# Changing a minibinder against a YCII-related domain-containing protein

The target is a YCII-related domain-containing protein.

Target sequence: MATEQYFIIVPDLPSAPRLAVRPKHFAKISQESPTSLPRTLFGGAYLSSQPTPEATSTPEKWPFAGSSLVLELPAGSGEGAVKEWLKNDPYSTGGVWDWENARIFKFKAGVSNVKELSTGGAAAVATASGDGETEA

Starting binder sequence: SNYYFFYFSEFLRKLRELINLIKSGNYSEEELRKKFEKVMEEARKDPDQAETLLYALGEFGKKSKVAKKLYYEVKKEFFGN

The two are predicted to dock like this:
Amino acid sequence: MATEQYFIIVPDLPSAPRLAVRPKHFAKISQESPTSLPRTLFGGAYLSSQPTPEATSTPEKWPFAGSSLVLELPAGSGEGAVKEWLKNDPYSTGGVWDWENARIFKFKAGVSNVKELSTGGAAAVATASGDGETEA
Amino acid sequence: SNYYFFYFSEFLRKLRELINLIKSGNYSEEELRKKFEKVMEEARKDPDQAETLLYALGEFGKKSKVAKKLYYEVKKEFFGN
């Protein structure tokens, strides 16, 4: 099946309740099939600064600024489908993501050196770019 | 650099493995219990992971009796029912 990819950067809203909503967000990600589309190829939170060694034991003190992720969809889906998929995410419905300031880029993966963090859907994960399970 | 980053990613990996095992419908009770206990070990390390596990099994439990039974075990252990 022909596919297309998108790179998304979505800032957190001011005073976003990211940590309160995060269990719902990760629960939704845990339900995603590694072989069904749309799927998250990579995801994570971006930070305003790197955490200090002390902060690494207290994730609620991390300086979260937003999310970044790579989605894969069927070819011809378009940016509108990306937006619809992500607007149903708990971070959207729960008031975390600032869609007014989001950026969505058509994406072509070039290089991946990210160590695989998941064994779910092992055949698909082993043969494709890693499917991130970090905060996104 | 990143003990919590790897630690949290381990939990999600094991959680996805558990969910995929249940969806497969092809497992022994021993295999299910082993996978579930691995997820529980991770969940005990961080309340955020325990809450994630509860939410995931709650949603999956709407369409899986096995997941619903595990949901109540998680609720009992971490949240006092």
């Amino acid at each position: 099946m022909a596919t297309e990819q998108y790179f998304i950067i979505v800032p957190d809203l001011p005073s976003a309740p990211r940590l309160a909503v995060r269990p719902k967000h990760f629960a939704k990600i845990s339900q995603e099939s590694p072989t069904s589309l749309p799927r998250t190829l990579f995801g994570g939170a971006y930070l305003s600064s790197q955490p200090t060694p002390e902060a690494t034991s207290t994730p609620e003190k991390w300086p979260f600024a937003g999310s970044s992720l790579v989605l894969e969809l069927p070819a011809g889906s378009g940016e509108g489908a990306v937006k619809e998929w992500l607007k149903n995410d708990p971070y959207s419905t729960g008031g975390v993501w600032d869609w007014e300031n989001a950026r969505i880029f058509k994406f072509k993966a070039g290089v991946s050196n990210v160590k695989e963090l998941s064994t779910g859907g092992a055949a698909a994960v082993a043969t494709a770019s890693g499917d991130g399970e970090t905060e996104a | 650099s990143n003990y919590y980053f790897f630690y949290f990613s381990e939990f999600l990996r094991k959680l996805r493995e558990l969910i995929n095992l249940i969806k497969s419908g092809n497992y022994s009770e021993e295999e299910l219990r082993k996978k579930f206990e691995k997820v529980m070990e991770e969940a005990r390390k961080d309340p955020d992971q325990a809450e994630t596990l509860l939410y995931a099994l709650g949603e999956f439990g709407k369409k899986s009796k096995v997941a619903k039974k595990l949901y109540y075990e998680v609720k009992k252990e971490f949240f006092g029912n």

Every structure and every effect on binding described here comes from computational prediction, so each is a plausible estimate rather than a measurement.

## Design 1: D48E

Is the D48E variant predicted to bind the target better than the starting binder, worse, or the same?

Result: Better. D48, in the binder's third helix, forms a salt bridge with target R22. E48 keeps that bridge and also packs against target R22 and P23 as the pose shifts. Glutamate carries the same charge on a side chain one carbon longer, which probably lets it lie along the target while still reaching the arginine. This design becomes the template, the sequence on which further changes are made.

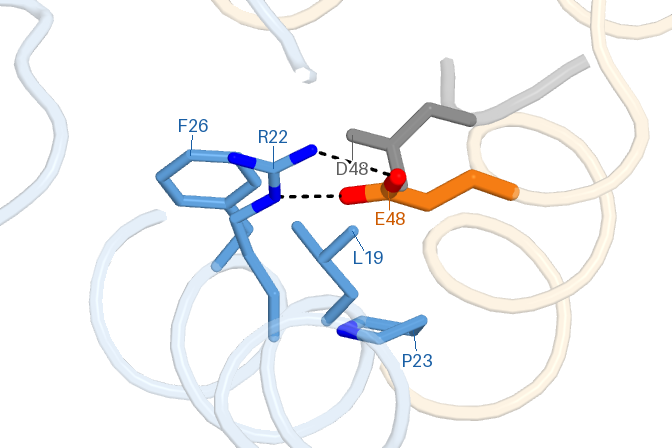
D48E beside target L19, R22, P23 and F26, with the old side chain in gray, the new one in orange and target residues in blue. Throughout, dashed lines are the polar contacts of just the one model drawn; only those that persist from model to model count as bonds in the text.

## Design 2: A56L

Is the A56L variant expected to be a stronger binder than the template?

Result: No, it is predicted to be far weaker. A56, in the binder's third helix, rests against target A27 and makes a backbone hydrogen bond to target Q31. With leucine here, the binder has no reliable placement on the target. The two helices seem to approach too closely to leave room for a bigger side chain. The template keeps A56.

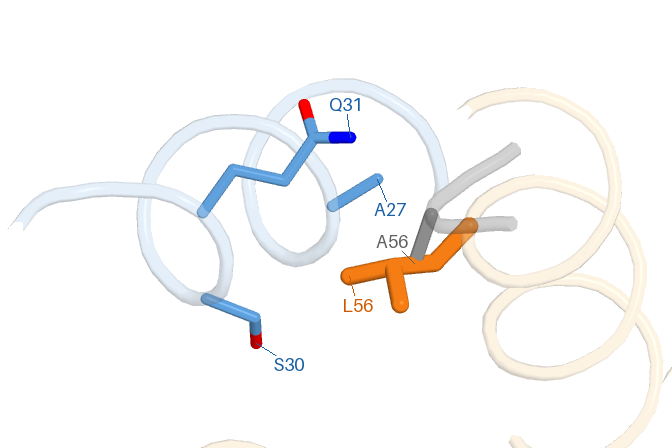
A56L with target A27, S30 and Q31.

## Design 3: E48H

Rank E48H against the template: which is predicted to bind more strongly?

Result: The template. Binder E48 pairs with target R22 and packs against R22 and P23, whereas H48 only grazes R22 in a shifted pose. Histidine has no negative charge to offer the arginine, so the lost salt bridge is a likely cause. E48 stays.

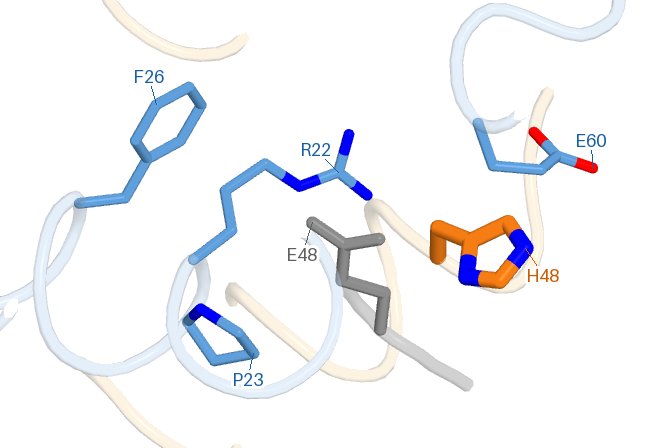
E48H with target R22, P23, F26 and E60.

## Design 4: Y3Q and E48P

Do Y3Q and E48P together make a better binder in the prediction?

Result: No, a worse one. Y3, in the binder's opening loop, lies against target V125, while Q3 finds no lasting partner. Binder P48 loses the salt bridge to target R22 and only brushes P23, and the pose moves. Both changes remove contacts, so the blame cannot be divided, although the result fits a preference for an acid at position 48. Neither is kept.

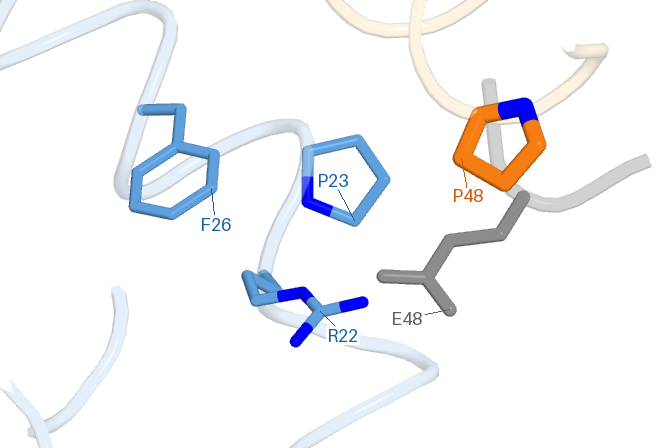
E48P with target R22, P23 and F26.

## Design 5: L12F and E48Y

With L12F and E48Y, is predicted binding better than the template's, worse, or the same?

Result: Far worse. L12, in the binder's first helix, packs against target F26, and binder E48 holds target R22. With aromatic rings at both positions, no dependable pose emerges. Phenylalanine may crowd F26, and tyrosine cannot replace the salt bridge, but the pairing hides how much each matters. The template is unchanged.

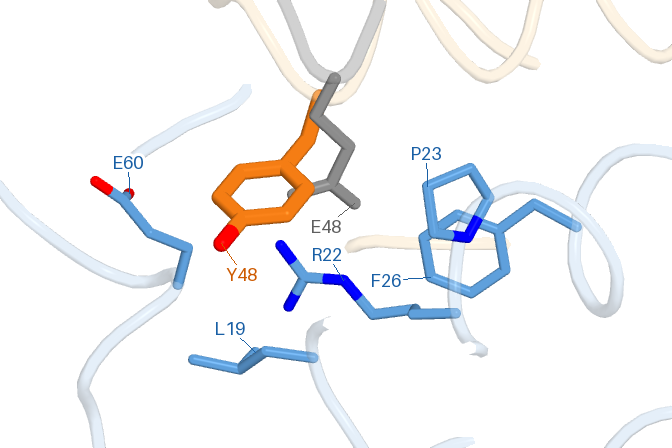
E48Y with target L19, R22, P23, F26 and E60.

## Design 6: S1N

Is the S1N variant modelled as a stronger binder?

Result: No, it is predicted to bind about as well. The pose shifts, but neither serine nor asparagine at the binder's N-terminus holds a steady contact with the target. Exchanging small polar residues at a loose end probably matters little. S1 remains.

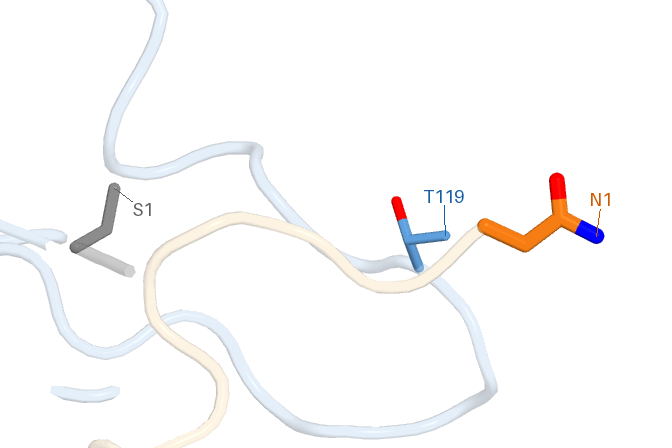
S1N near target T119, with the old binder overlaid on the new pose.

## Design 7: E51L

Which is expected to bind more strongly, the E51L variant or the template?

Result: Neither; they look equivalent. E51, in the binder's third helix, packs against target P23, and L51 does the same in a shifted pose. The contact probably needs only side-chain carbons against the proline ring, which both residues supply. The template keeps E51.

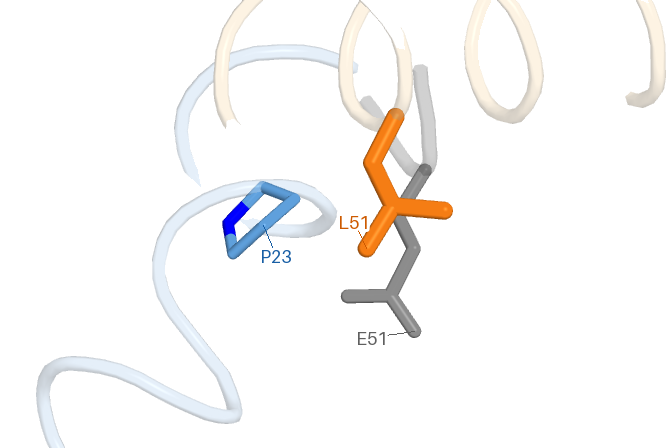
E51L with target P23.

## Design 8: L15F

Does L15F improve predicted binding?

Result: No, it makes it much worse. L15, in the binder's first helix, sits against target S30, and the phenylalanine variant cannot be placed with confidence. Serine is small, so the target's backbone lies close by, and a rigid ring may not fit where leucine does. L15 stays.

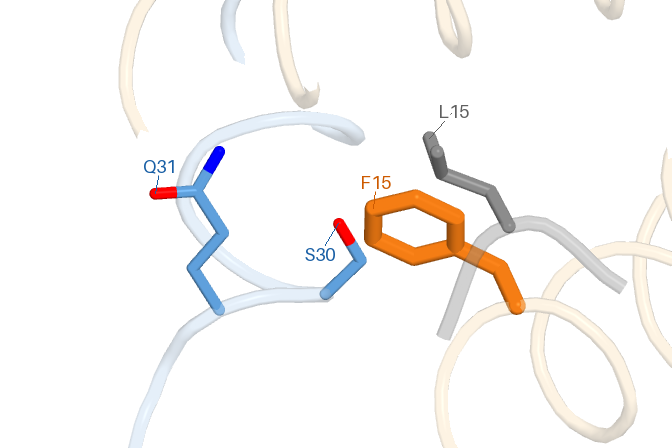
L15F with target S30 and Q31.

## Design 9: A56F

Is the A56F variant computed to bind better than the template, worse, or the same?

Result: Far worse. Binder A56 nestles against target A27, with its backbone hydrogen bond to target Q31, but F56 leaves the complex without a trustworthy pose. Leucine has the same effect, and together they suggest that this position has room only for a small side chain. A56 is retained.

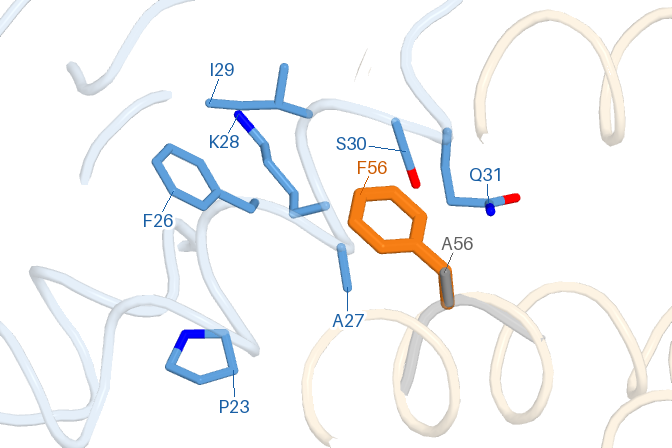
A56F with target F26, A27, S30 and Q31, the variant overlaid on the earlier design's pose.

## Design 10: R16L

Is the R16L variant predicted to be a stronger binder?

Result: No, a much weaker one. R16, in the binder's first helix, only skims target I29 in the template, yet the leucine variant has no convincing pose. So light a contact does not explain the loss. In the starting binder, R16 packs against target S30 and forms a salt bridge with target E133, so a long, flexible side chain may suit this spot better than a shorter, branched one. The change is dropped.

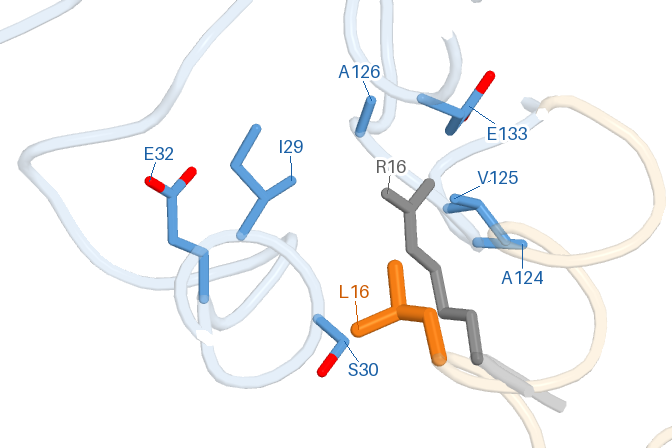
R16L with target I29, S30, E32 and E133.

## Design 11: S9K and E10K

Rank the variant with S9K and E10K against the template: which has the stronger predicted binding?

Result: Neither; they come out about level. Binder S9 and E10, where the opening loop meets the first helix, have no steady target contacts. In the shifted pose, K9 hydrogen-bonds to target S129, K10 stays free, and binder Y4 gains a hydrogen bond to target R22. Exposed hydrogen bonds compete with water, which may be why these bring no clear gain. Neither change is carried forward.

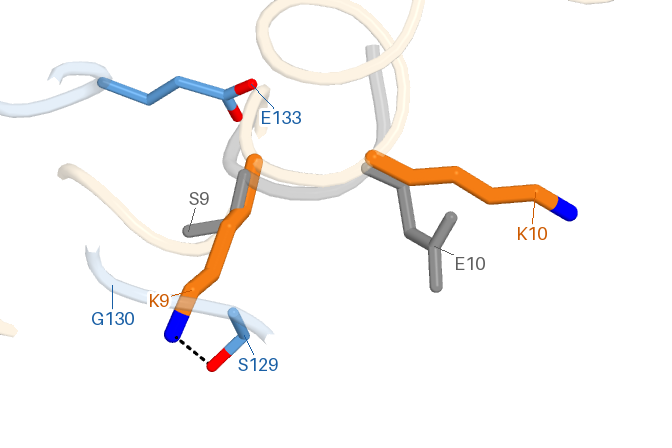
S9K and E10K with target S129, G130 and E133.

## Design 12: F60A

Does F60A make this a better binder in the prediction?

Result: Yes, a far better one. Position 60, in the binder's third helix, makes only glancing contact with target Q31 as either phenylalanine or alanine, so its own contacts do not account for the gain. The pose shifts, however, and binder I19 now packs against Q31. Removing the ring may let the binder's helices settle more closely around that residue. This design becomes the template.

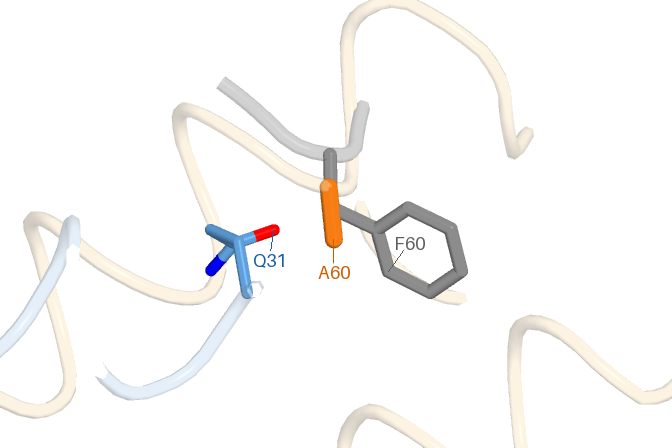
F60A with target Q31.

## Design 13: Y55I

Is predicted binding with Y55I better than the template's, worse, or the same?

Result: About the same. Y55, in the binder's third helix, covers target P23 and K24, and I55 reaches both and also A27. As the pose shifts, binder E48 picks up packing on target P23 and binder T52 on target A27, while binder F5 loses target W62. The gains and the loss may offset each other, and an aromatic ring seems unnecessary here. The template keeps Y55.

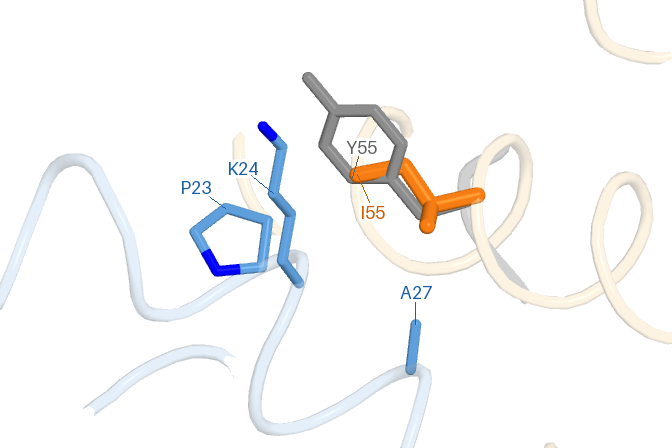
Y55I with target P23, K24 and A27.

## Design 14: F6Y and R16M

Is the variant with F6Y and R16M expected to be a stronger binder?

Result: Yes, it is predicted to be stronger. F6, in the binder's opening loop, has no steady partner, whereas Y6 packs against target E116. Binder M16 keeps the contact R16 has with target S30 and adds target E32. In the new pose, binder N20 meets target S33, while binder F5 leaves target W62 and binder F8 leaves target F26.

Tyrosine's hydroxyl may suit the polar surroundings of E116. Methionine is flexible and unbranched like arginine, which could explain why it is accepted where leucine, in an earlier template, is not. Neither change can be credited alone, and both enter the template.

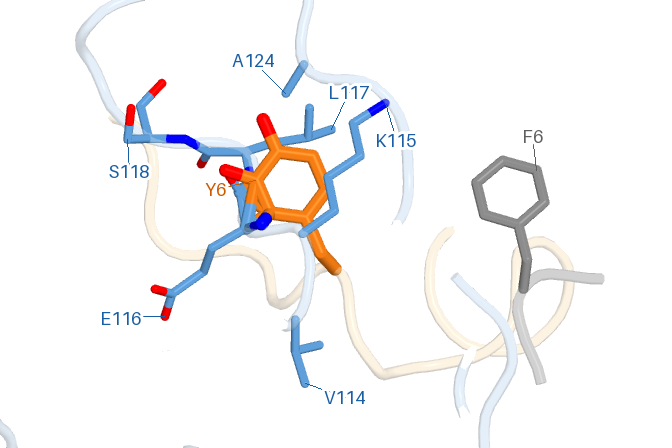
F6Y with target V114, E116 and L117, the old binder overlaid on the new pose.

## Design 15: Y6F and I19R

Which is modelled as binding more strongly, the template or the variant with Y6F and I19R?

Result: The template, by a wide margin. Binder Y6 packs against target E116, while F6 just grazes target L117 and T127. In the binder's first helix, R19 keeps the packing of I19 on target Q31 and adds hydrogen bonds to the backbone of target S30 and E32. But the pose shifts: binder L12 loses target S30, and binder N20 loses both its hydrogen bond to the backbone of target E32 and its packing on S33.

The arginine may win its bonds by displacing its neighbors, though the reversal at position 6 could also contribute. Both changes are discarded.

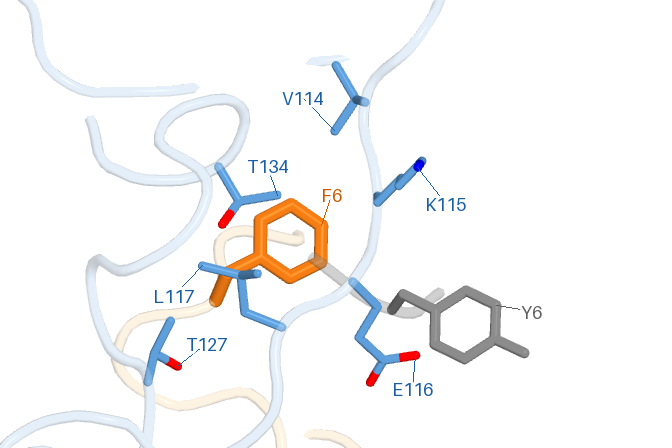
Y6F with target E116, L117 and T127, the old binder overlaid on the new pose.

## Design 16: T52Y and E59Q

Do T52Y and E59Q give a better binder in the prediction?

Result: No, a far worse one, with no reliable pose. In the binder's third helix, T52 fits among target P23, F26 and A27, and E59 lies against target Q31. A tyrosine in that enclosed spot is the likelier problem, since glutamine is nearly the same shape as glutamate, but neither change is tested alone. The template stands.

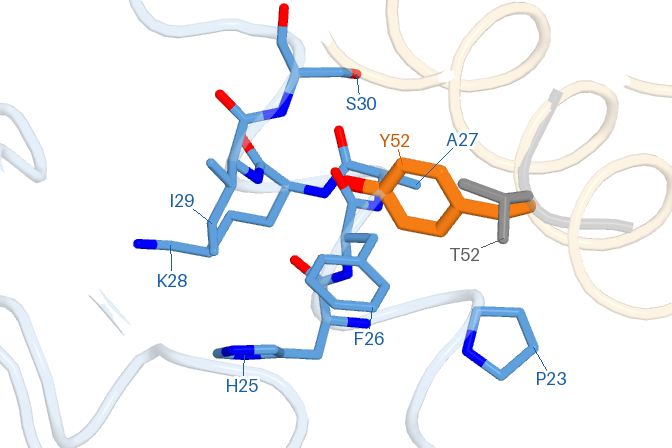
T52Y with target P23, F26 and A27, the variant overlaid on the earlier design's pose.

## What this target wants from a binder

The best binder overall is design 14, which carries D48E, F60A, F6Y and R16M. It is predicted to bind far better than the starting binder, with a confidently modelled interface.

Final binder sequence: SNYYFYYFSEFLRKLMELINLIKSGNYSEEELRKKFEKVMEEARKDPEQAETLLYALGEAGKKSKVAKKLYYEVKKEFFGN

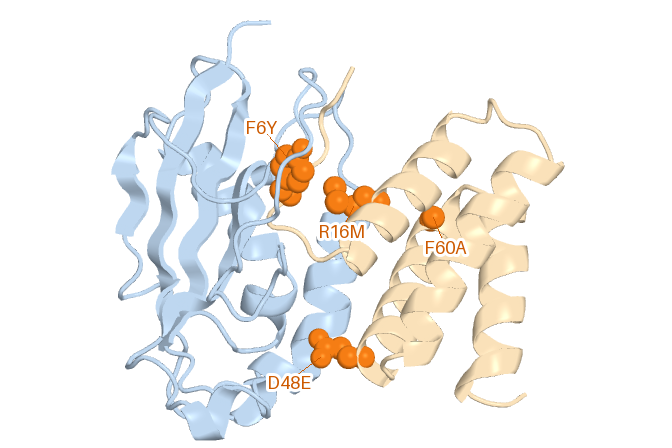
The whole final complex, with the target in pale blue, the binder in pale orange and the side chains that differ from the start as orange spheres.

The predictions favor two binder helices fitted closely against the target helix that runs from R22 to Q31. On the binder's third helix, they prefer an acid at position 48 to pair with target R22, with glutamate ahead of aspartate. They favor compact residues at 52 and 56, facing target P23, F26 and A27, and alanine over phenylalanine at 60, near target Q31, where binder E59 also packs. Binder positions 51 and 55 are more tolerant, accepting leucine and isoleucine respectively against target P23.

On the binder's first helix, the favored residues are aliphatic: L12 against target F26 and S30, L15 against S30, and I19 against Q31. Binder N20 and K23 hydrogen-bond to the backbone of target E32 and Q31 respectively. Binder M16, against target S30 and E32, is favored as a pair with binder Y6, against target E116. The loop also sets binder Y7 on target F42 and V114, and binder F8 on target I29 and T40, though neither position is varied.

The predictions argue against added bulk at binder positions 15 and 56, leucine at 16, and losing the acid at 48. Aromatic rings at 12 and 52 and arginine at 19 are also suspect, although each appears only alongside another change. Extra hydrogen bonds do not by themselves improve predicted binding, and a close, uncrowded fit around the target helix appears to matter more.